Biochemist: The target is a DUF1659 domain-containing protein from Facklamia: MSQKTFKSGRLSLKSLDPESKKTSSVSLNGLTETATVDQVQGVKAAIDNLLDIPSQTVEGVYTYQFN

The starting nanobody is: EVQLVESGGGLVQPGGSLRLSCAASGFTPGRYIYGWFRQAPGQEREFVAAILWSSGKTDYSDSAEGRFTISRDNAKNTVYLQMNSLKPEDTGVYFCARFKIDPGDGLSSVWGQGTQVTVSS

Here is the predicted structure of the unmutated complex.
Amino acid sequence: MSQKTFKSGRLSLKSLDPESKKTSSVSLNGLTETATVDQVQGVKAAIDNLLDIPSQTVEGVYTYQFN
Amino acid sequence: EVQLVESGGGLVQPGGSLRLSCAASGFTPGRYIYGWFRQAPGQEREFVAAILWSSGKTDYSDSAEGRFTISRDNAKNTVYLQMNSLKPEDTGVYFCARFKIDPGDGLSSVWGQGTQVTVSS
Repeated sequence: MSQKTFKSGRLSLKSLDPESKKTSSVSLNGLTETATVDQVQGVKAAIDNLLDIPSQTVEGVYTYQFN
Repeated sequence: EVQLVESGGGLVQPGGSLRLSCAASGFTPGRYIYGWFRQAPGQEREFVAAILWSSGKTDYSDSAEGRFTISRDNAKNTVYLQMNSLKPEDTGVYFCARFKIDPGDGLSSVWGQGTQVTVSS
């Protein structure tokens, strides 16, 4: 019987300012399986505000182990 | 290896103040955001405040705005959270985190172990 075990999660935020062509990337470890969309959007809003660069992508990246 | 060590938590009455510190040991070149998060028992970890290390620009959650102030001391590699007008709902474990902008192959984020803040009469 195989098992699927949660190992880790992270948020990945990426942005490209279309005028300046400046890019940025921020990665936050510690994303849980139970994190809500509202929690993720709150973090994204804070990061976007600090960098003045609108993020184009916010993704959750989850790692599982199959035994 | 970078470690974050939080301090300054404790027991305080409603309306009181506390100042939390987050000391970073070790240094790796890069662009960093520091943040404070908190977790009450049975709740998910919640954003409180963040600061862009290079400029000192800050952002706050709705619950922290107007009451809490995040700041930095470049010479000490330390981030602070001044918490005023504390309420019982501010009770929880407060975590410091550091996020590297454009991390490449290095550590993208580092978390401290947390410091307990309890607000009760």

All structures and binding effects here are predictions, with no assay behind them.

Numbering each chain sequentially, what happens with the nanobody swaps I51V and K57G?

Structural biologist: In CDR2, Ile51 grazes target Leu50, while Lys57 contacts target Asn49 and Leu50 and forms a salt bridge with Asp52. Computed binding goes down sharply. No reliable pose emerges; losing the lysine's charge and reach may be responsible, but neither swap is isolated.

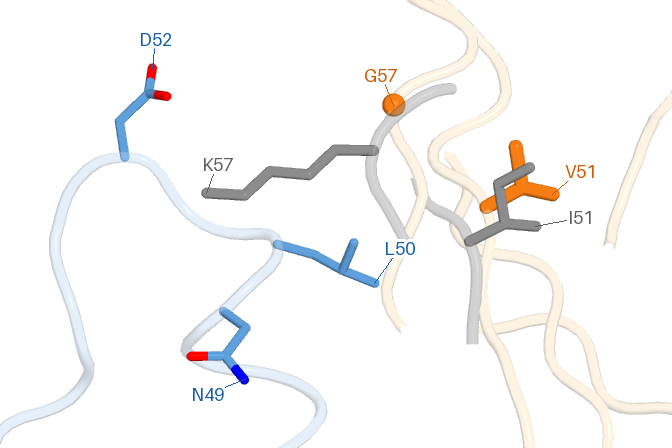
K57G and I51V near target Asn49, Leu50 and Asp52, with old side chains gray, new ones orange and target residues blue. Dashes in these pictures mark polar contacts in a single prediction; some don't hold up in repeat predictions, and the text doesn't count them.

Biochemist: What about T58V with I101E?

Structural biologist: Thr58 skims target Asn49 and Leu50, and Ile101, in CDR3, rests against target Val26. The pair is expected to reduce affinity. Its placement is uncertain, though a charge beside hydrophobic valine could be costly.

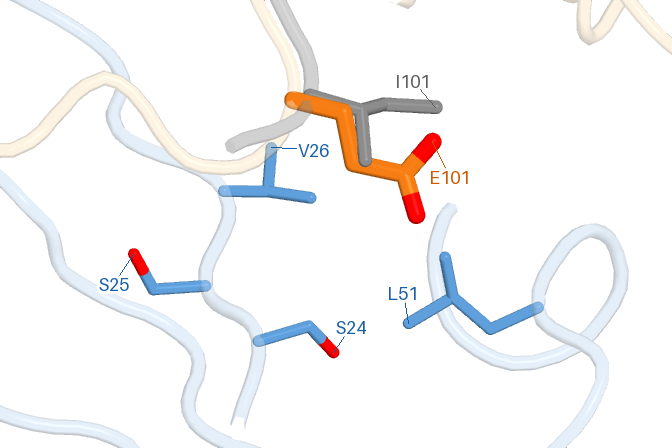
I101E beside target Ser24, Ser25, Val26 and Leu51.

Biochemist: And I51Y with S108K?

Structural biologist: Ile51 hardly reaches target Leu50, while Ser108 lies against target Ser27. This candidate is computed to be strongly unfavorable. It has no dependable pose; either larger side chain might crowd its surroundings.

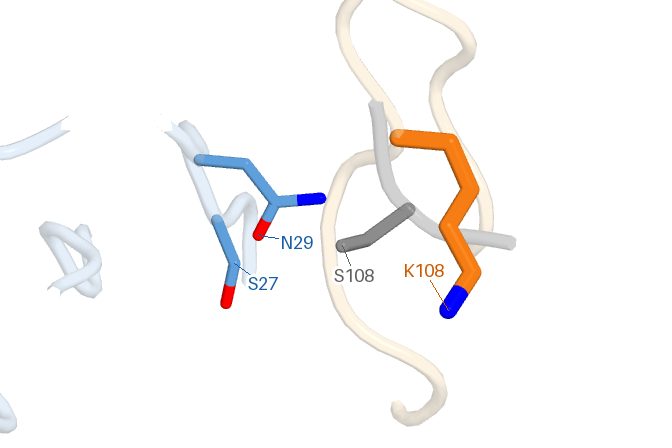
S108K near target Ser27 and Asn29.

Biochemist: How do D102L and S108Y fare?

Structural biologist: Asp102 touches target Ser24 and hydrogen-bonds to the backbone of target Ser25; Ser108 meets Ser27 on that same strand. Computed binding goes down. The new contacts are unclear, but bulky residues may hinder close approach to the strand.

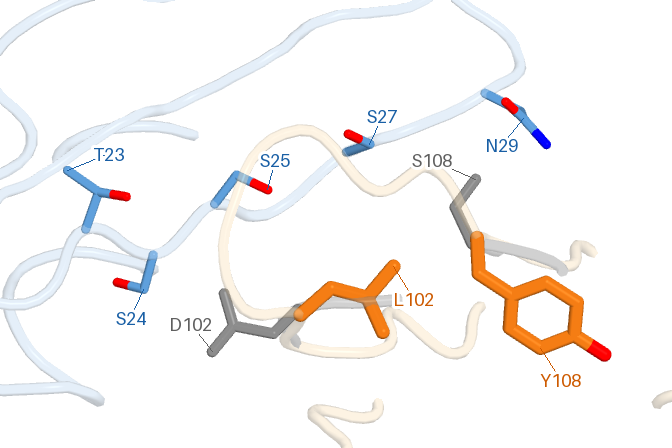
D102L and S108Y along target Ser24, Ser25, Ser27 and Asn29.

Biochemist: And D102A alone?

Structural biologist: Asp102 uses both its side chain and its backbone to bond with target Ser25. Alanine is expected to reduce affinity, so the starting design remains the baseline. No pose is trustworthy, but the lost side-chain bond may matter in this setting.

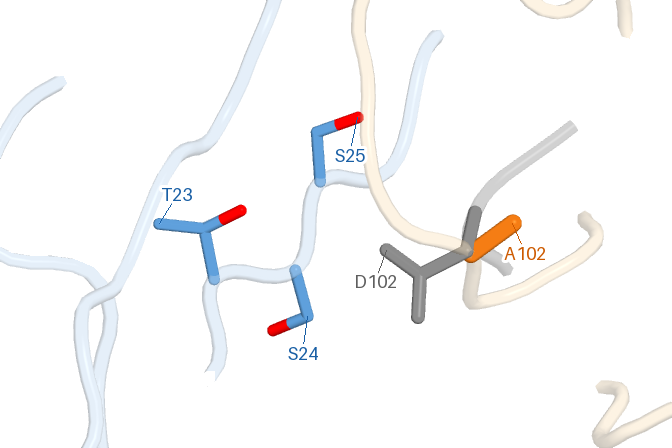
D102A beside target Thr23, Ser24 and Ser25.

Biochemist: What does I101Q do?

Structural biologist: It replaces the isoleucine resting on target Val26. The swap is expected to enhance affinity, and this candidate becomes the baseline. Gln101 keeps that contact, reaches target Leu51, and hydrogen-bonds to target Ser15, Ser24 and the Ile53 backbone. Binder Gly104 also gains a backbone bond with target Thr23. A neutral amide probably suits this partly polar site because it both donates and accepts hydrogen bonds without glutamate's charge.

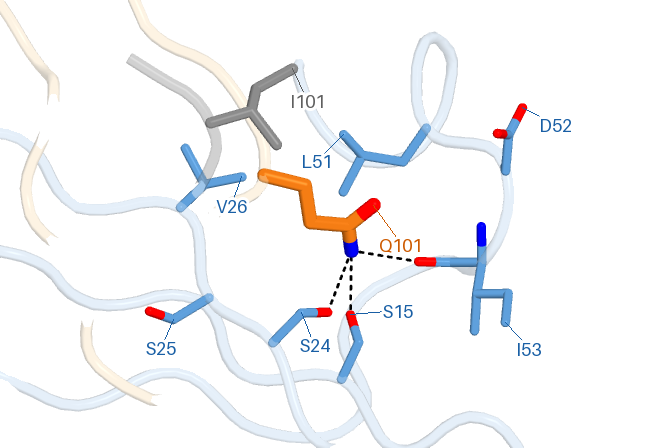
I101Q among target Ser15, Ser24, Val26, Leu51 and Ile53.

Biochemist: From there, what about K100D with D102S?

Structural biologist: Lys100 only brushes target Ser25 and Val26, while Asp102 pairs backbones with that serine. Computed binding drops steeply. Those contacts survive, and although binder Trp111 loses packing against target Asn29, that hardly explains so large a drop.

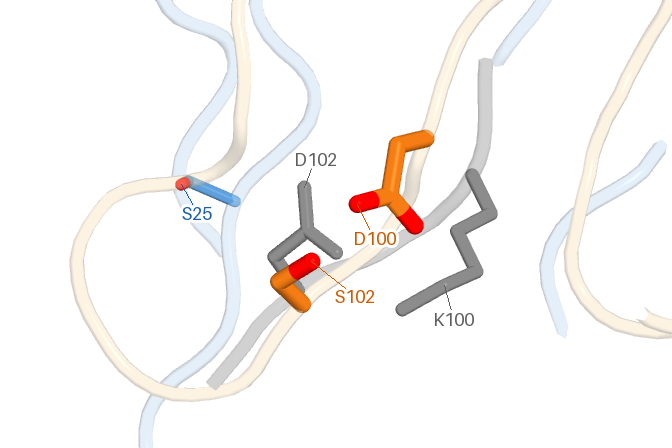
D102S and K100D with target Ser25.

Biochemist: And K100E by itself?

Structural biologist: Here too, the original lysine scarcely meets the target. Glutamate is computed to be highly unfavorable. No convincing pose results. Both candidates with an acid here suffer, suggesting that charge matters, perhaps through the loop's shape.

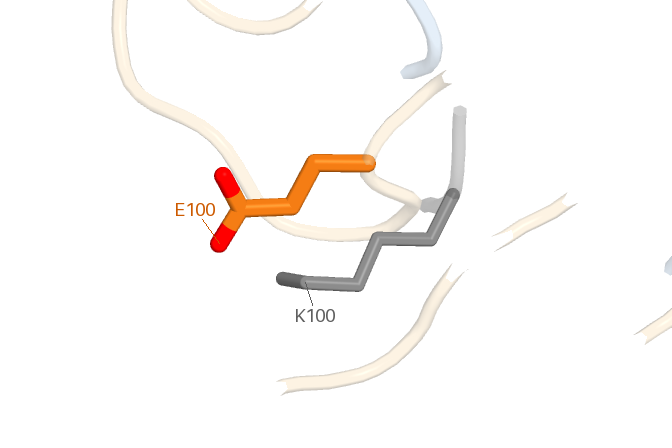
K100E, with no target residue near enough to draw.

Biochemist: What happens with S109R?

Structural biologist: In the baseline, Ser109 hydrogen-bonds to the target's Ser27 backbone and sits against its Leu28. Arginine is expected to reduce affinity greatly. Its contacts cannot be assigned, but it is probably too long for a spot so near the strand.

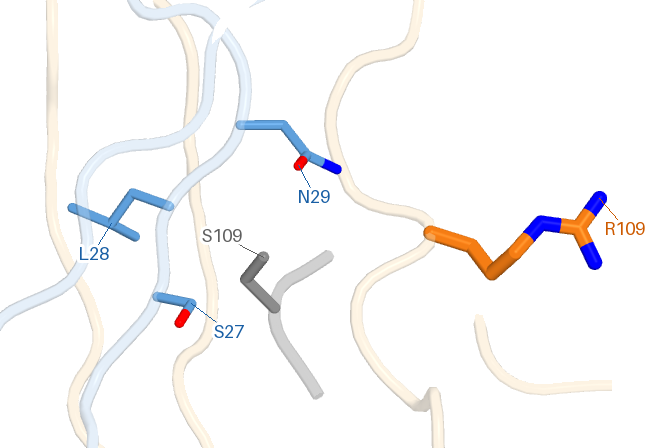
S109R overlaid on the baseline pose, with target Ser27, Leu28 and Asn29.

Biochemist: How about A50I and F99K?

Structural biologist: Ala50 grazes target Leu50, and Phe99 nestles against target Val26, Leu28 and Ile47. Together the swaps are computed to be very unfavorable. The pose is unresolved. Burying lysine in that hydrophobic patch is a plausible cause, though the bulkier isoleucine could contribute.

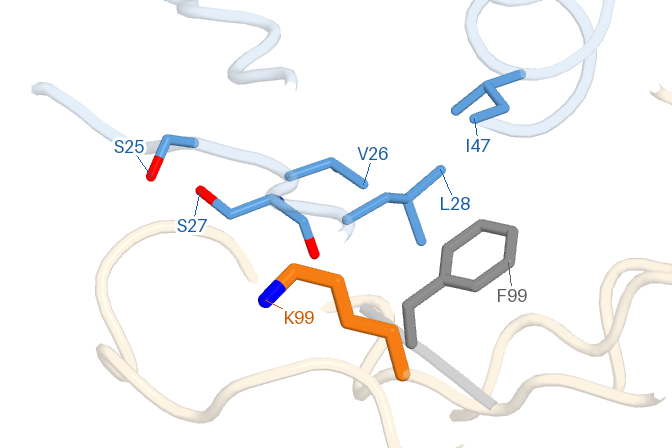
F99K overlaid on the baseline pose, with target Val26, Leu28 and Ile47.

Biochemist: And G104H with D105G?

Structural biologist: Gly104 makes backbone bonds with target Thr23 and Ser25, and Asp105 forms a salt bridge with target Lys14. Computed binding goes far down. No firm pose emerges. Histidine may distort a turn that needs glycine, and removing the acid forfeits the charge pair.

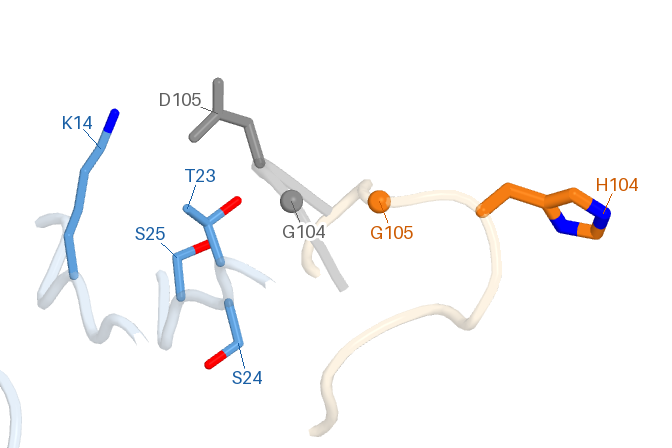
G104H and D105G overlaid on the baseline pose, with target Lys14, Thr23 and Ser25.

Biochemist: What about D59S with D102A?

Structural biologist: Asp59 meets Ala46 and Asn49 on the target's helix, and Asp102 pairs backbones with target Ser25. Computed binding goes up, and both swaps join the baseline. Ser59 keeps a hydrogen bond to target Asn49, adds one to the Ala46 backbone and touches Leu50. Ala102 preserves the pairing, while binder Asp105 and Gly106 gain bonds to the strand. A small, neutral serine may fit the helix better, but alanine's earlier solo result comes from another baseline, so the credit stays shared.

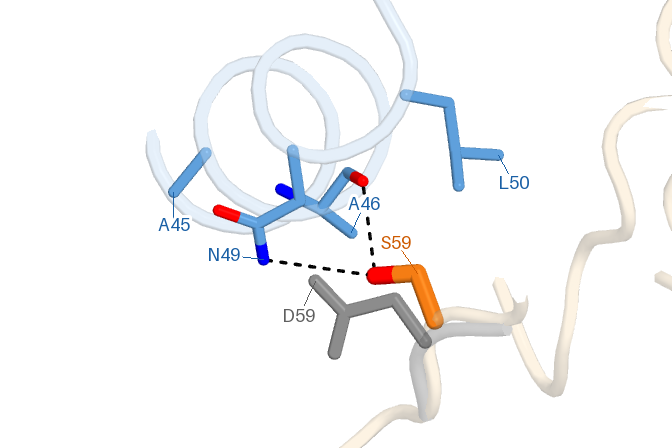
D59S beside target Ala45, Ala46, Asn49 and Leu50.

Biochemist: And S59D with L107S?

Structural biologist: Ser59 bonds to target Ala46 and Asn49, while Leu107 skims target Ser27. This candidate is computed to be unfavorable. Asp59 lacks the bond to target Ala46, Ser107 makes little contact, and binder Arg31 loses its salt bridge to target Asp52. That fits a preference for serine at 59 without proving it.

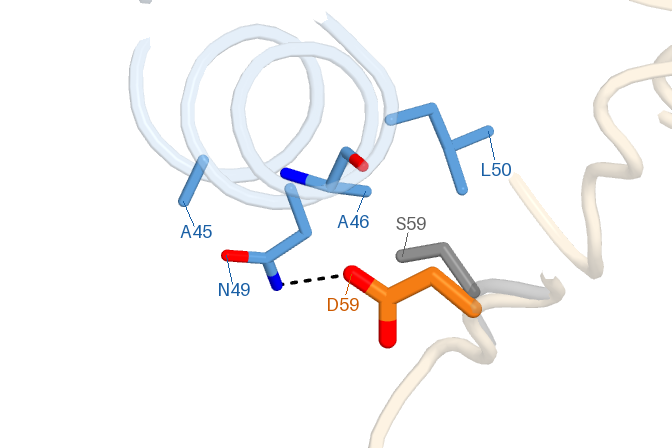
S59D beside target Ala45, Ala46, Asn49 and Leu50.

Biochemist: How do R31V and P103S compare?

Structural biologist: Arg31, in CDR1, pairs with target Asp52, and Pro103 brushes target Thr23 and Ser24. The swaps are expected to reduce affinity substantially. Val31 finds no stable partner, Ser103 stays peripheral, and binder Gln101 loses its hold on target Ser15, Leu51 and Ile53. Both the missing charge and a looser loop could contribute.

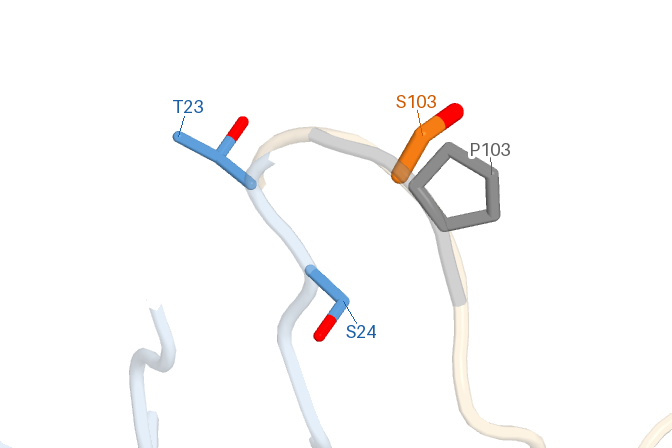
P103S near target Thr23 and Ser24.

Biochemist: What about Q101T?

Structural biologist: Gln101 hydrogen-bonds to target Ser15, Ser24 and Ile53. With threonine, computed binding falls sharply. Only glancing contacts remain there, and binder Asp105 loses its bonds to the strand. Though polar, threonine is probably too short to span the site.

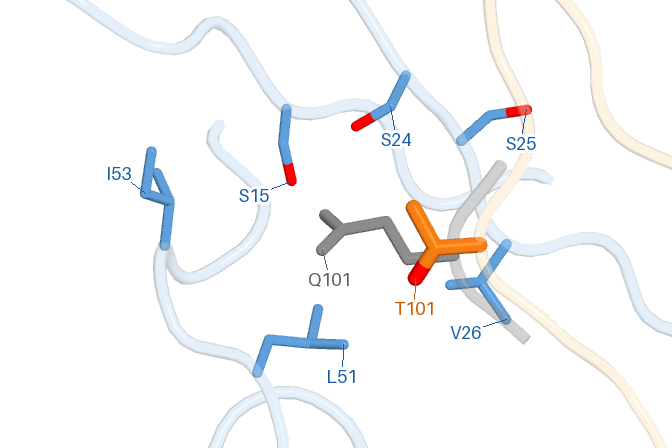
Q101T among target Ser15, Ser24, Val26, Leu51 and Ile53.

Biochemist: And F99M with L107S?

Structural biologist: Phe99 covers target Val26, Leu28 and Ile47, while Leu107 just reaches target Ser27. The combination is computed to be favorable and becomes the baseline. Met99 covers the same patch, and Ser107 now hydrogen-bonds to target Ser25 and Ser27. Binder Phe37 and Trp111 gain contact with target Leu28, and binder Ile33 with target Ile47, although Gln101 loses its bonds to the target serines. Flexible methionine may let the surfaces settle closer, but neither swap is isolated.

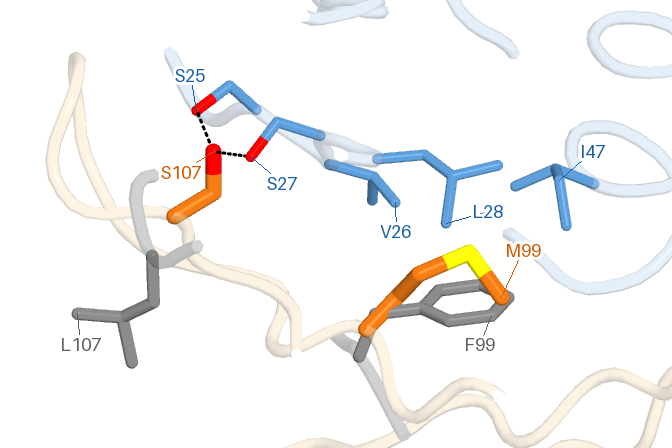
F99M and L107S with target Ser25, Val26, Ser27, Leu28 and Ile47.

Biochemist: Which candidate ranks highest overall?

Structural biologist: That one, carrying D59S, F99M, I101Q, D102A and L107S, is predicted to bind far better than the start: EVQLVESGGGLVQPGGSLRLSCAASGFTPGRYIYGWFRQAPGQEREFVAAILWSSGKTSYSDSAEGRFTISRDNAKNTVYLQMNSLKPEDTGVYFCARMKQAPGDGSSSVWGQGTQVTVSS

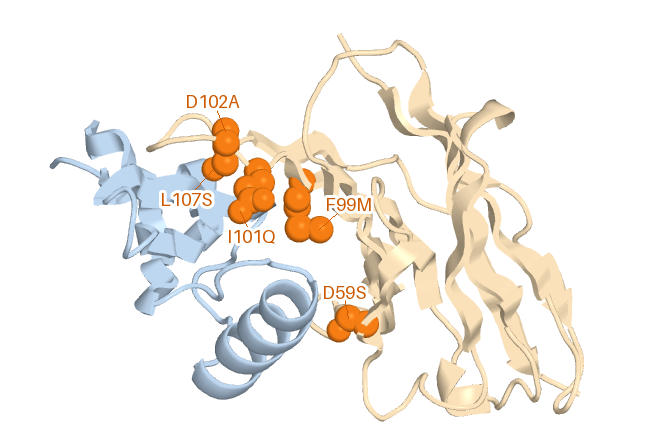
The final complex, with the target pale blue, the binder pale orange and side chains differing from the start as orange spheres.

Biochemist: So what does this target want from a binder?

Structural biologist: The predictions favor a hydrophobic residue at binder position 99 against target Val26, Leu28 and Ile47, and a long, neutral glutamine at 101. Along the target strand, they favor backbone pairing through Ala102 and Gly104, plus small hydrogen-bonding serines at 109 and, alongside Met99, at 107.

Binder Ile33, Phe47, Lys57 and Ser59 hold the target helix, binder Arg31 pairs with target Asp52, and framework Glu44 bonds to target Thr32 and Thr34.

The predictions argue against acid at 100, threonine at 101 and arginine at 109. With less certainty, since the swaps come in pairs, they also disfavor charge at 99 or 101, bulk at 104 or 108, and removing the binder's Arg31, Lys57 or Asp105.